A threonine on a helix was the landmark of this site on a RidA family protein from a Myxococcales bacterium. The starting antibody Fv gathered aromatic and polar heavy-chain side chains around it. These structures and binding effects all came from model predictions, and experiments might show something different.

Target sequence: MSKFAVVSTDVPAPIGPYSAAIATTGARTIYVSGQIAINPATQVFEDGDVASQTHMVMRNLGAVLRAGGATYSDLVKVTVYLRDMADFPAVNAIYGTYLSQPFPARATVQAAGLPRAAAVEIDGIAVVDA

Starting Fv: VH: QVQLVQSGAEVKKPGESVKVSCKASGYNFEIYFVHWVRQAPGQGLEWMGWIDALNDKTQYNEKFKGRVTITADKSTSTAYMELSSLRSEDTAVYYCARGVVTLEYWGQGTTVTVSS VL: DIQMTQSPSSLSASVGDRVTITCKASQNEKSIFAWYQQKPGKAPKLLISSATKLQSGVPSRFSGSGSGTDFTLTISSLQPEDFATYFCQQWFNQTATFGQGTKVEIK

A model of the two together, with the target as the first chain:
């Protein structure tokens, strides 16, 4: 296993689809650039609501991971960038449907602005066994 | 013109199962969750669970875990809720609703009556 | 997990009255809080999302407020069509929870 959730009763328990920390022993690290809701088939930014944008972002993340020889299960770290923190519950709900335990470590932040005025941008780090 | 159209009323006996359908139209079925909410006569709303049809992921209210199964058929844009081991206190109107964290569009409701 | 306590469970009011309904969550949470209206024999209707955001087509006499664990729905001047049951809803840890409801009746 190249990915291990760090668990401790001395830290706050996760209340969503993330881990407090991920430890890794894998040989190869993949740094995924932030993804926004650009449709890869048309190369057009799809300015839908936050639910539709989150699905597109997660699918783009998955496509980049697959091209690097990884899957969502290899994610160890994720950063979620929101235009509006009020969208966090919906983004978090959809994000979780793409992942399984152990979840990557994660930070979520409201940005002053995002490319193309996107509602959501997500980047990630994956680790695989070469 | 988002619409959620549910199957018709059911009369069941204790110990049986019921499966209620919810056919969605007017939006991309794969973007939003379908929630199931029930309301016993004279009572409030009780959330049962949701499904994400795209990833085939579900979340259930712990009260119903083990008895409820929520499924979706993407090809027909239809969600289903099956409740097993029915009891008389399962007599209720069962609603489907579309949303992620809030329930913006609701089906008309399906009355399920459980009696001996 | 989250318990939602709505107050009052029922009230009687006259047309033109200011009506206030409160919801308390049992735990501090940071997610969406919503209000629904339900008339007899009908499905619920979403009135307010994100504690304060009116849905399209909802009259401006409805307003929501609150933060943390305490949330309020206010009807500034009650109209005949506002006699209904009102529910709050919270989203926490991938689950939804409804309050028990507040029935608003004509006095």
């Amino acid at each position: 296993m190249s990915k291990f959730a760090v668990v401790s009763t001395d830290v706050p328990a996760p209340i969503g689809p993330y881990s407090a920390a991920i430890a890794t022993t894998g040989a190869r690290t993949i740094y995924v650039s932030g993804q926004i809701a650009i449709n890869p088939a048309t190369q057009v930014f799809e300015d839908g609501d936050v639910a539709s944008q989150t699905h597109m972002v997660m699918r783009n993340l998955g496509a980049v991971l697959r091209a690097g020889g990884a899957t969502y299960s290899d994610l160890v770290k994720v950063t979620v960038y929101l235009r509006d923190m009020a969208d966090f519950p919906a983004v978090n709900a959809i994000y979780g449907t793409y992942l399984s335990q152990p979840f990557p470590a994660r930070a979520t932040v409201q940005a002053a602005g995002l490319p193309r005025a996107a509602a959501v941008e997500i980047d990630g780090i994956a680790v695989v066994d070469a | 013109q988002v619409q959620l159209v549910q199957s018709g009323a059911e009369v069941k006996k204790p110990g049986e199962s019921v499966k209620v359908s919810c056919k969605a139209s007017g939006y991309n079925f794969e973007i939003y969750f379908v929630h199931w909410v029930r309301q016993a006569p004279g009572q409030g709303l009780e959330w049962m669970g949701w499904i994400d049809a795209l990833n085939d992921k579900t979340q259930y209210n712990e009260k119903f875990k083990g008895r409820v199964t929520i499924t979706a058929d993407k090809s027909t844009s239809t969600a289903y809720m099956e409740l097993s081991s029915l009891r008389s206190e399962d007599t209720a109107v069962y609603y489907c609703a579309r949303g992620v964290v809030t329930l913006e569009y609701w089906g008309q409701g399906t009355t399920v009556t459980v009696s001996s | 997990d989250i318990q939602m306590t709505q107050s009052p469970s029922s009230l009687s009011a006259s047309v033109g009255d200011r009506v206030t309904i409160t919801c308390k969550a049992s735990q501090n949470e940071k997610s969406i809080f919503a209000w629904y209206q339900q008339k007899p024999g009908k499905a619920p209707k979403l009135l307010i999302s994100s504690a304060t955001k009116l849905q399209s087509g909802v009259p401006s006499r409805f307003s929501g407020s609150g933060s943390g664990t305490d949330f309020t729905l206010t009807i500034s001047s009650l109209q005949p069509e506002d006699f209904a049951t009102y529910f709050c809803q919270q989203w926490f840890n991938q689950t939804a929870t409804f309050g028990q409801g507040t029935k608003v009746e004509i006095k």

Numbering runs sequentially along each chain, without an antibody scheme. The threonine, Thr97, belonged to a helical stretch of the target that also presented Pro89, Ala90, Ala93, Ile94 and Tyr98. A second helix contributed Ala51, Ser52 and His55, with Asp49 in the loop before it.

## Mutant 1

The predicted grip of the heavy-chain Asn55→Arg mutant loosened sharply against the starting design, which was the first running best. Asn55, in CDR-H2, had hydrogen-bonded to target Thr97 and rested against Thr97 and Tyr98. The arginine version could not be placed reliably, so in this setting the longer, charged side chain apparently could not stand in for the amide.

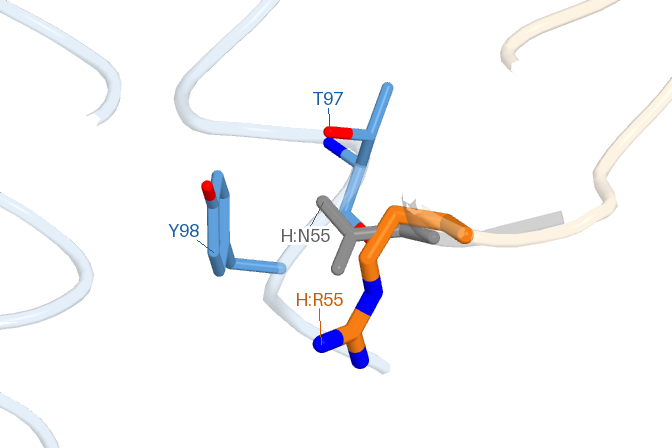
Heavy-chain Asn55→Arg beside target Thr97 and Tyr98, with the old side chain gray, the new one orange and target residues blue. Each close-up shows one of several predicted models, with close polar atoms joined by dashes; the discussion ignores those that don't recur across predictions.

## Mutant 2

With heavy-chain Ile31→Thr + Tyr32→Trp + Val100→Thr and light-chain Ser31→Thr in the sequence, predicted affinity was much lower. Ile31 had lain against target Ala51 and Ser52, Tyr32 had hydrogen-bonded to Asp49, and Val100 had covered Ala90 and Ile94. Ser31 had no lasting contact. No dependable complex emerged, perhaps because two nonpolar contacts turned polar just as the tyrosine hydroxyl disappeared.

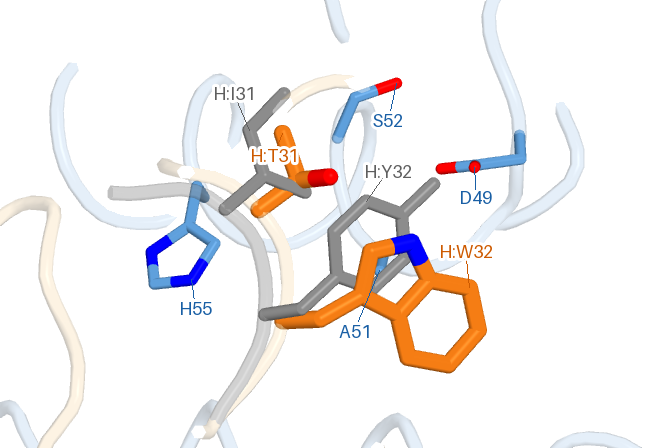
Heavy-chain Ile31→Thr + Tyr32→Trp near target Asp49, Ala51, Ser52 and His55.

## Mutant 3

Heavy-chain Ile31→Val + Phe33→Tyr + Asp52→Tyr + Val101→Phe showed a computed loss in affinity. The Fv took a different pose. Residue 31 moved from the target's His55 helix to Ile15, while residues 33 and 52 left Thr97 for the area around Ala86 and Pro89. Phe101 now covered Ala90, Ala93 and Ile94. The added aromatic bulk may not have fitted the original arrangement.

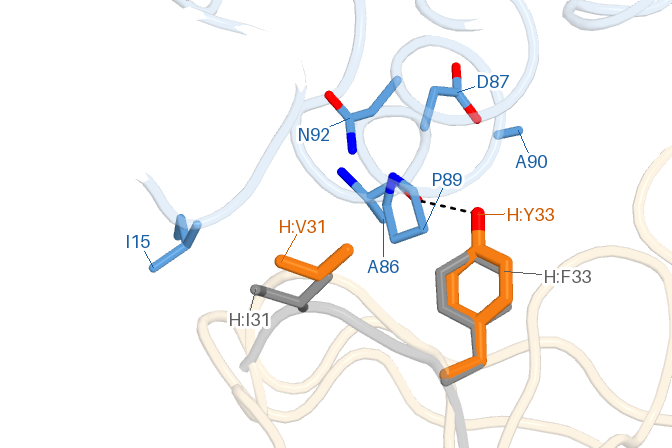
Heavy-chain Ile31→Val + Phe33→Tyr, with the old binder laid onto the new pose, near target Ile15, Ala86 and Pro89.

## Mutant 4

When heavy-chain Phe33→Gln + Lys57→His was made, the Fv was predicted to bind far worse. Phe33 had spanned target Ala93, Ile94 and Thr97, and Lys57 had reached past Thr97 to the Leu99 backbone. The model found no convincing placement. Glutamine probably suited that largely nonpolar surface poorly, though histidine's shorter reach could also have mattered.

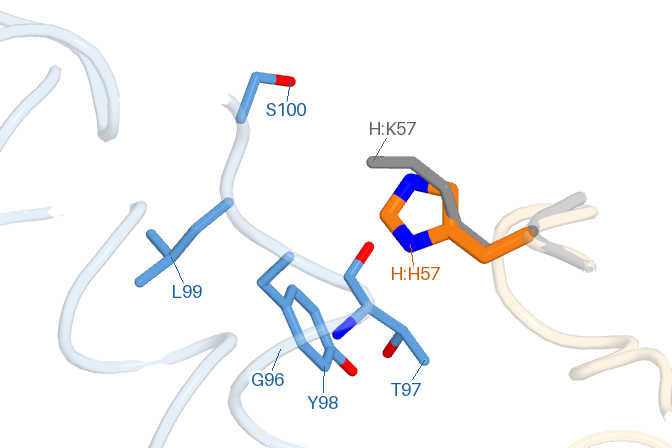
Heavy-chain Lys57→His, laid onto the earlier pose, near target Gly96, Thr97, Tyr98 and Leu99.

## Mutant 5

The modelled grip of heavy-chain Trp50→Thr loosened greatly. The tryptophan had pressed against target Thr97, and this single mutation left the pose unresolved. Threonine was probably too small to fill the space, and the indole may also have supported the neighbouring binder loops.

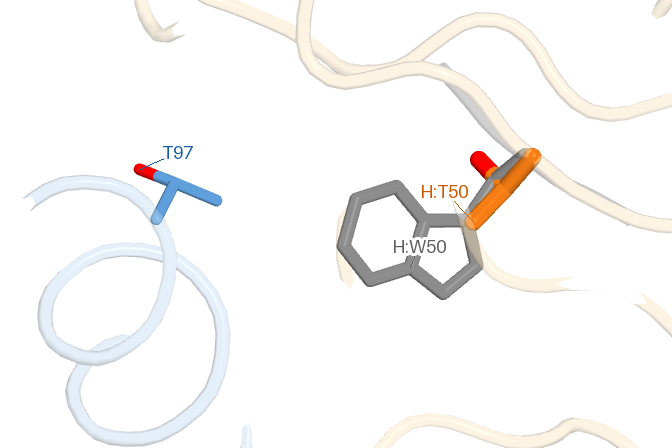
Heavy-chain Trp50→Thr, laid onto the earlier pose, beside target Thr97.

## Mutant 6

Once heavy-chain Tyr32→Leu was in place, expected affinity was far lower. Tyr32, in CDR-H1, had combined a hydrogen bond to target Asp49 with packing on Ala51. Leucine has neither the hydroxyl nor the flat ring, and the lack of a trustworthy pose suggested that one or both mattered.

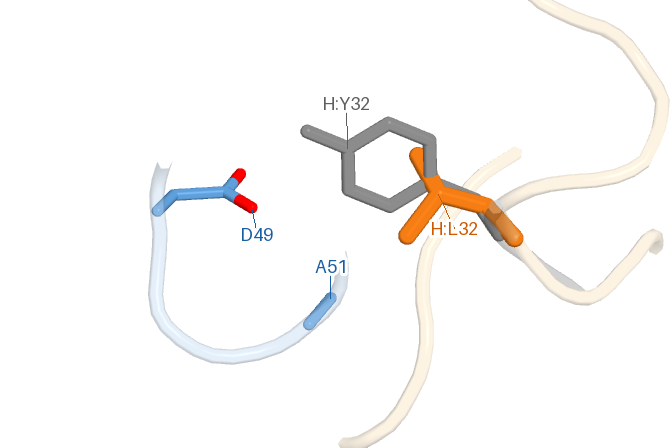
Heavy-chain Tyr32→Leu, laid onto the earlier pose, near target Asp49 and Ala51.

## Mutant 7

Heavy-chain Ile31→Leu + Leu54→His with light-chain Ile32→Arg + Asn93→Glu gave a large predicted loss in affinity. Ile31 and Leu54 had lined the target's His55 helix, Ile32 had touched Pro89, and Asn93 had only grazed Ile15 and Gly16. Placing polar groups at nonpolar contacts may have been costly, but without a reliable complex the cause stayed open.

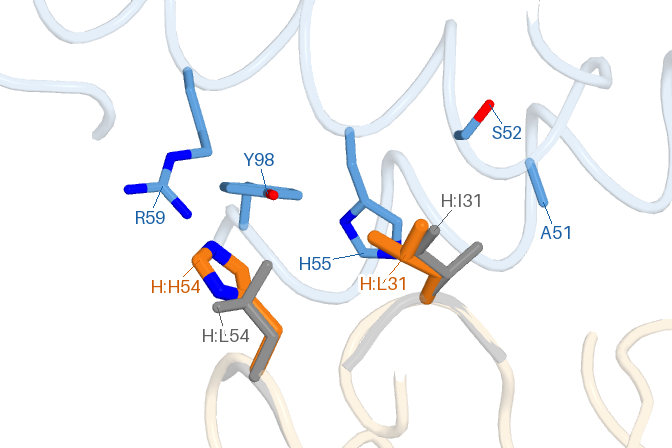
Heavy-chain Ile31→Leu + Leu54→His, laid onto the earlier pose, near target Ala51, Ser52, His55 and Arg59.

## Mutant 8

With heavy-chain Ile31→Arg + Phe33→Ile, the Fv was expected to bind much worse. The original residues had each rested on a target helix, Ile31 at Ala51 and Ser52 and Phe33 between Ala93 and Thr97. The mutant did not dock convincingly. Arginine may have crowded the first surface, or isoleucine may have covered too little of the second.

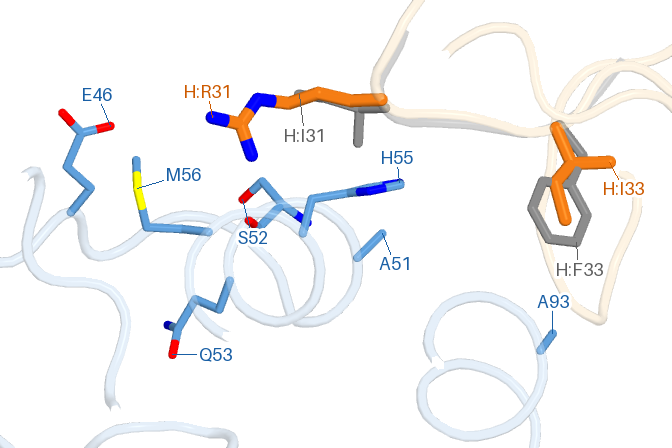
Heavy-chain Ile31→Arg + Phe33→Ile, laid onto the earlier pose, near target Ala51, Ser52, His55 and Ala93.

## Mutant 9

The computed grip of heavy-chain Tyr32→Thr + Asn55→Asp weakened severely. Both original residues had made hydrogen bonds, to target Asp49 and Thr97 respectively, and the mutant's placement was uncertain. Threonine likely fell short of Asp49, while the new aspartate may have been repelled by heavy-chain Asp52.

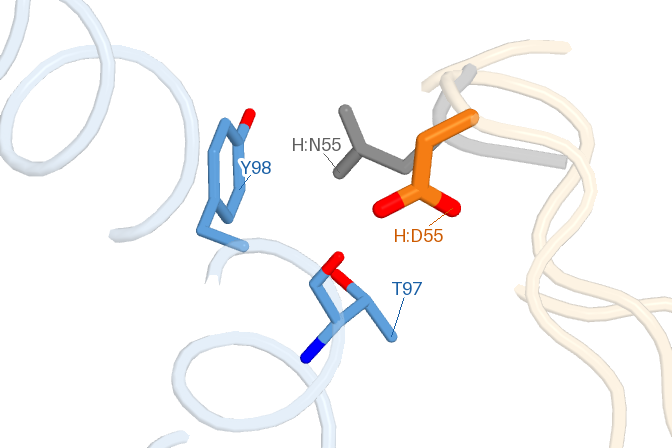
Heavy-chain Asn55→Asp, laid onto the earlier pose, beside target Thr97 and Tyr98.

## Mutant 10

After heavy-chain Tyr32→Asn + Asp52→Asn + Leu54→Ile and light-chain Ile32→Thr, predicted affinity was much lower. Asn52 still bonded to target Thr97, Ile54 still met His55, and light-chain Thr32 still touched Pro89. Heavy-chain Asn32, however, lost the Asp49 bond and only brushed Ala51, making it a plausible cause in light of mutant 6. Heavy-chain Asn55 also stopped packing against Thr97, while light-chain Gln94 gained a hydrogen bond to the Ala93 backbone.

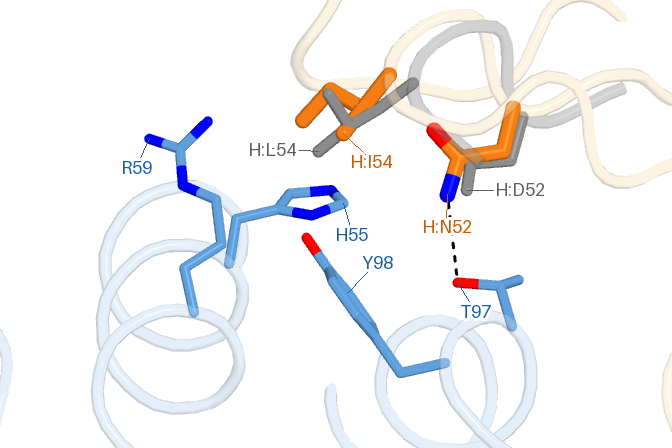
Heavy-chain Leu54→Ile + Asp52→Asn near target His55, Arg59, Thr97 and Tyr98.

## Mutant 11

Heavy-chain Val101→Leu with light-chain Ile32→Tyr came out as a loss in modelled affinity. Both larger residues kept their contact with target Pro89, and light-chain Gln94 again bonded to the Ala93 backbone. Heavy-chain Val100 came away from Ala90, though, hinting that extra bulk held CDR-H3 off the helix.

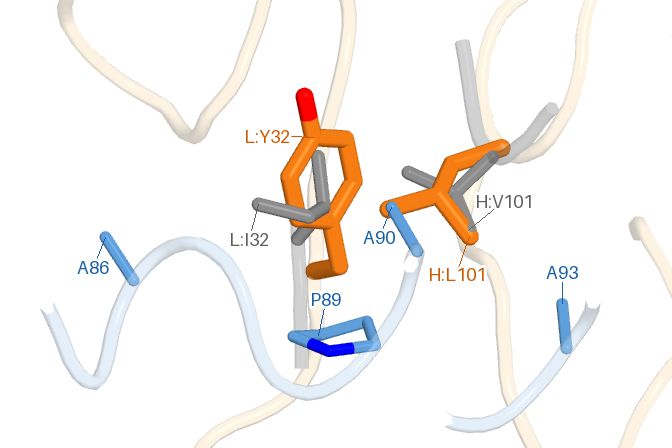
Heavy-chain Val101→Leu and light-chain Ile32→Tyr near target Ala86, Pro89, Ala90 and Ala93.

## Mutant 12

When heavy-chain Asp52→Leu was made, the Fv was predicted to bind better. Aspartate had hydrogen-bonded to target Thr97, whereas leucine packed against both Thr97 and His55. A medium-sized nonpolar group bridging the helices was apparently worth more than a bond that required partly burying a charge.

Heavy-chain Ile31 lost Ala51, and heavy-chain Asn55 gave up its packing and earlier bond with Thr97, holding that residue's backbone instead. The light-chain Gln94 bond to Ala93 appeared here too. This mutant became the running best.

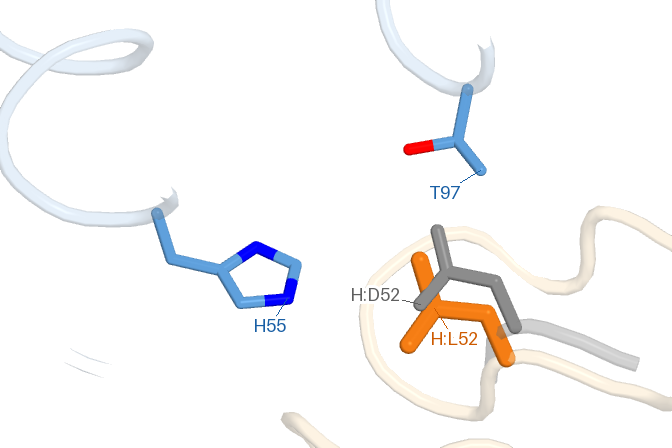
Heavy-chain Asp52→Leu beside target His55 and Thr97.

## Mutant 13

Against the Leu52 design, the predicted grip of heavy-chain Asn55→Thr with light-chain Ser50→Asp loosened. Thr55 lost the bond to the target's Thr97 backbone and found no stable substitute, probably for lack of reach. Asp50, like the serine, merely skimmed Ala86, but its charge may have been unwelcome near target Asp84 and Asp87.

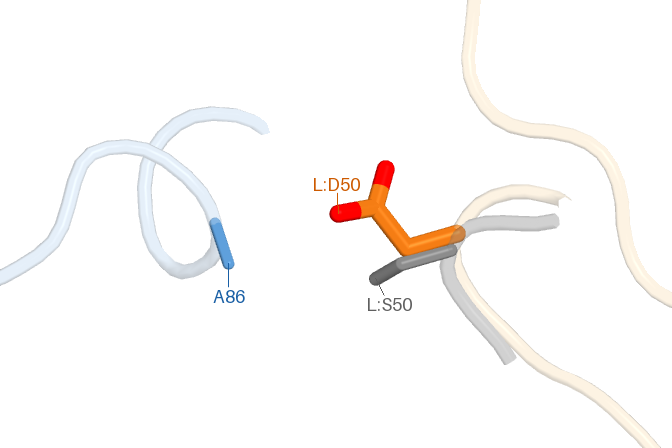
Light-chain Ser50→Asp beside target Ala86.

## Mutant 14

Once heavy-chain Glu30→Asp + Ile31→Asp + Val101→Thr + Thr102→Ala was introduced, computed affinity was far lower. The contacts explained little of this. Asp31 kept isoleucine's contacts with target Ser52 and His55, Thr101 stayed on Pro89, Asp30 grazed His55, and residue 102 remained uninvolved. Light-chain Lys30 even gained Ile15. Stripping water from the newly polar residues 31 and 101 was one possible cost.

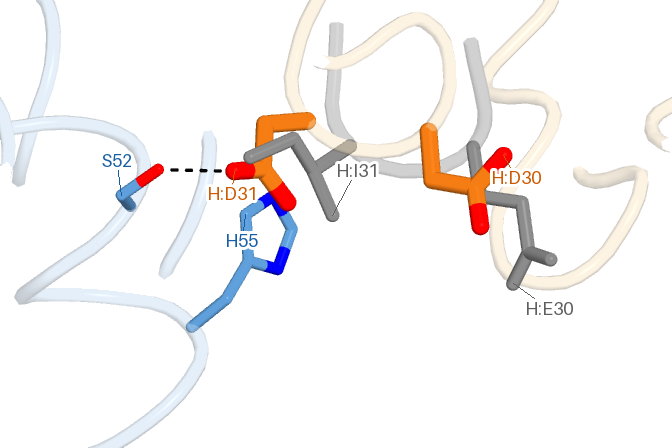
Heavy-chain Ile31→Asp + Glu30→Asp near target Ser52 and His55.

## Mutant 15

Light-chain Lys30→Glu + Ile32→Ser, both in CDR-L1, brought a predicted gain in affinity. Lysine had made no persistent contact, but glutamate settled against target Ile15 and Phe88. Serine kept the Pro89 contact, while heavy-chain Leu54 slipped off His55. The charge reversal may have suited nearby target Arg106, and the smaller serine may have allowed a closer approach. Neither was tested alone, and both passed into the new running best.

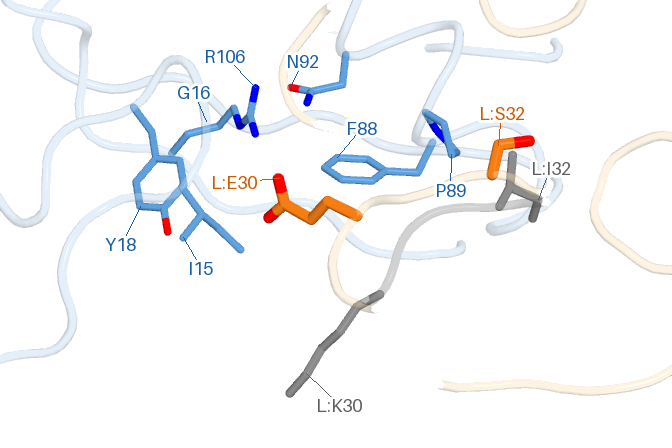
Light-chain Lys30→Glu + Ile32→Ser, with the old binder laid onto the new pose, near target Ile15, Phe88, Pro89 and Arg106.

## Mutant 16

With heavy-chain Asn55→Arg + Thr102→Ser and light-chain Lys53→Arg + Trp91→Phe, the Fv was expected to bind better still. Arg53, in CDR-L2, formed salt bridges with target Asp84 and Asp87, where lysine had held no lasting contact. Arg55 traded a backbone hydrogen bond for packing along Thr97 and Tyr98. Phe91 stayed on Ala93, Ser102 made no steady contact, and heavy-chain Leu54 returned to His55. All four mutations were carried forward.

The salt bridges were an attractive explanation, though not an isolated one. Asn55→Arg had fared very poorly in mutant 1, so either the changed surroundings, including Leu52, now accommodated it or the other mutations outweighed its cost.

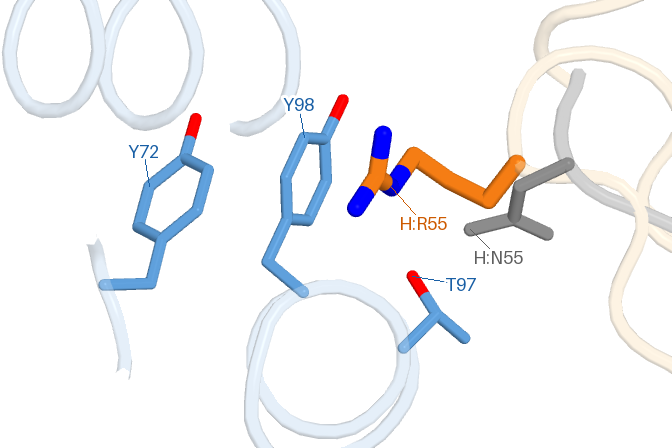
Heavy-chain Asn55→Arg near target Tyr72, Thr97 and Tyr98.

## Mutant 17

The modelled grip of heavy-chain Arg55→Phe + Val100→Phe loosened markedly. Phe55 kept arginine's partners, target Thr97 and Tyr98, while Phe100 held Ile94 but swapped Ala90 for Ala51. Packing was lost between heavy-chain Tyr32 and Asp49, heavy-chain Leu54 and His55, and light-chain Phe91 and Ala93. Such scattered losses suggested that a ring, perhaps Phe100, wedged the surfaces apart.

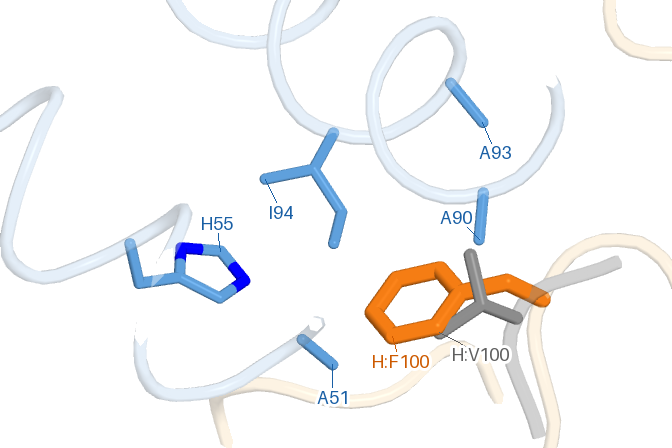
Heavy-chain Val100→Phe among target Ala51, His55, Ala90, Ala93 and Ile94.

## The resulting design

Mutant 16 was the best overall, with a confidently modelled interface and far better predicted binding than the start. It carried heavy-chain Asp52→Leu + Asn55→Arg + Thr102→Ser and light-chain Lys30→Glu + Ile32→Ser + Lys53→Arg + Trp91→Phe.

Final Fv: VH: QVQLVQSGAEVKKPGESVKVSCKASGYNFEIYFVHWVRQAPGQGLEWMGWILALRDKTQYNEKFKGRVTITADKSTSTAYMELSSLRSEDTAVYYCARGVVSLEYWGQGTTVTVSS VL: DIQMTQSPSSLSASVGDRVTITCKASQNEESSFAWYQQKPGKAPKLLISSATRLQSGVPSRFSGSGSGTDFTLTISSLQPEDFATYFCQQFFNQTATFGQGTKVEIK

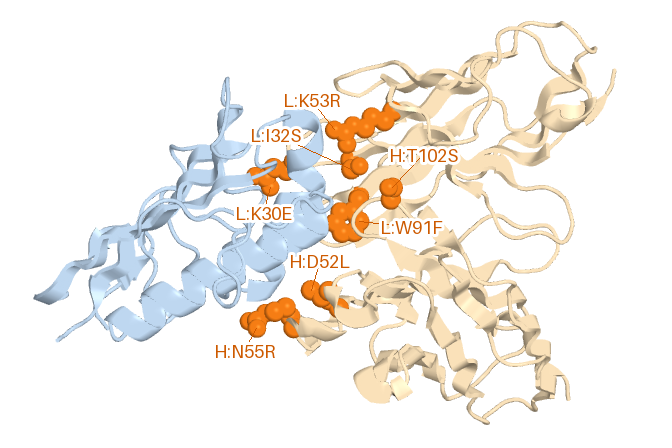
The whole final complex, with the target pale blue, the binder pale orange and side chains that differ from the start as orange spheres.

The predictions favored a largely nonpolar heavy-chain surround for target Thr97, with aromatics at 33 and 50 and leucine at 52 reaching to His55. Heavy-chain Tyr32 supplied the hydrogen bond to Asp49, Ile31 and Leu54 lined the His55 helix, and compact valines at 100 and 101 covered Pro89, Ala90 and Ile94. The single mutations gave the clearest evidence, for Tyr32, Trp50 and Leu52.

On the light chain, the predictions favored complementary charges. Arg53 faced target Asp84 and Asp87, and in the final model Glu30 formed a salt bridge with Arg106 and a hydrogen bond with Asn92. A small residue at light-chain 32 was enough beside Pro89.

They disfavored replacing heavy-chain Tyr32 or shrinking Trp50. Less certainly, since these changes came in combination, they disfavored enlarging the CDR-H3 valines or making heavy-chain 31, 100 or 101 polar. Arginine at heavy-chain 55 was favored only in company with the other retained mutations.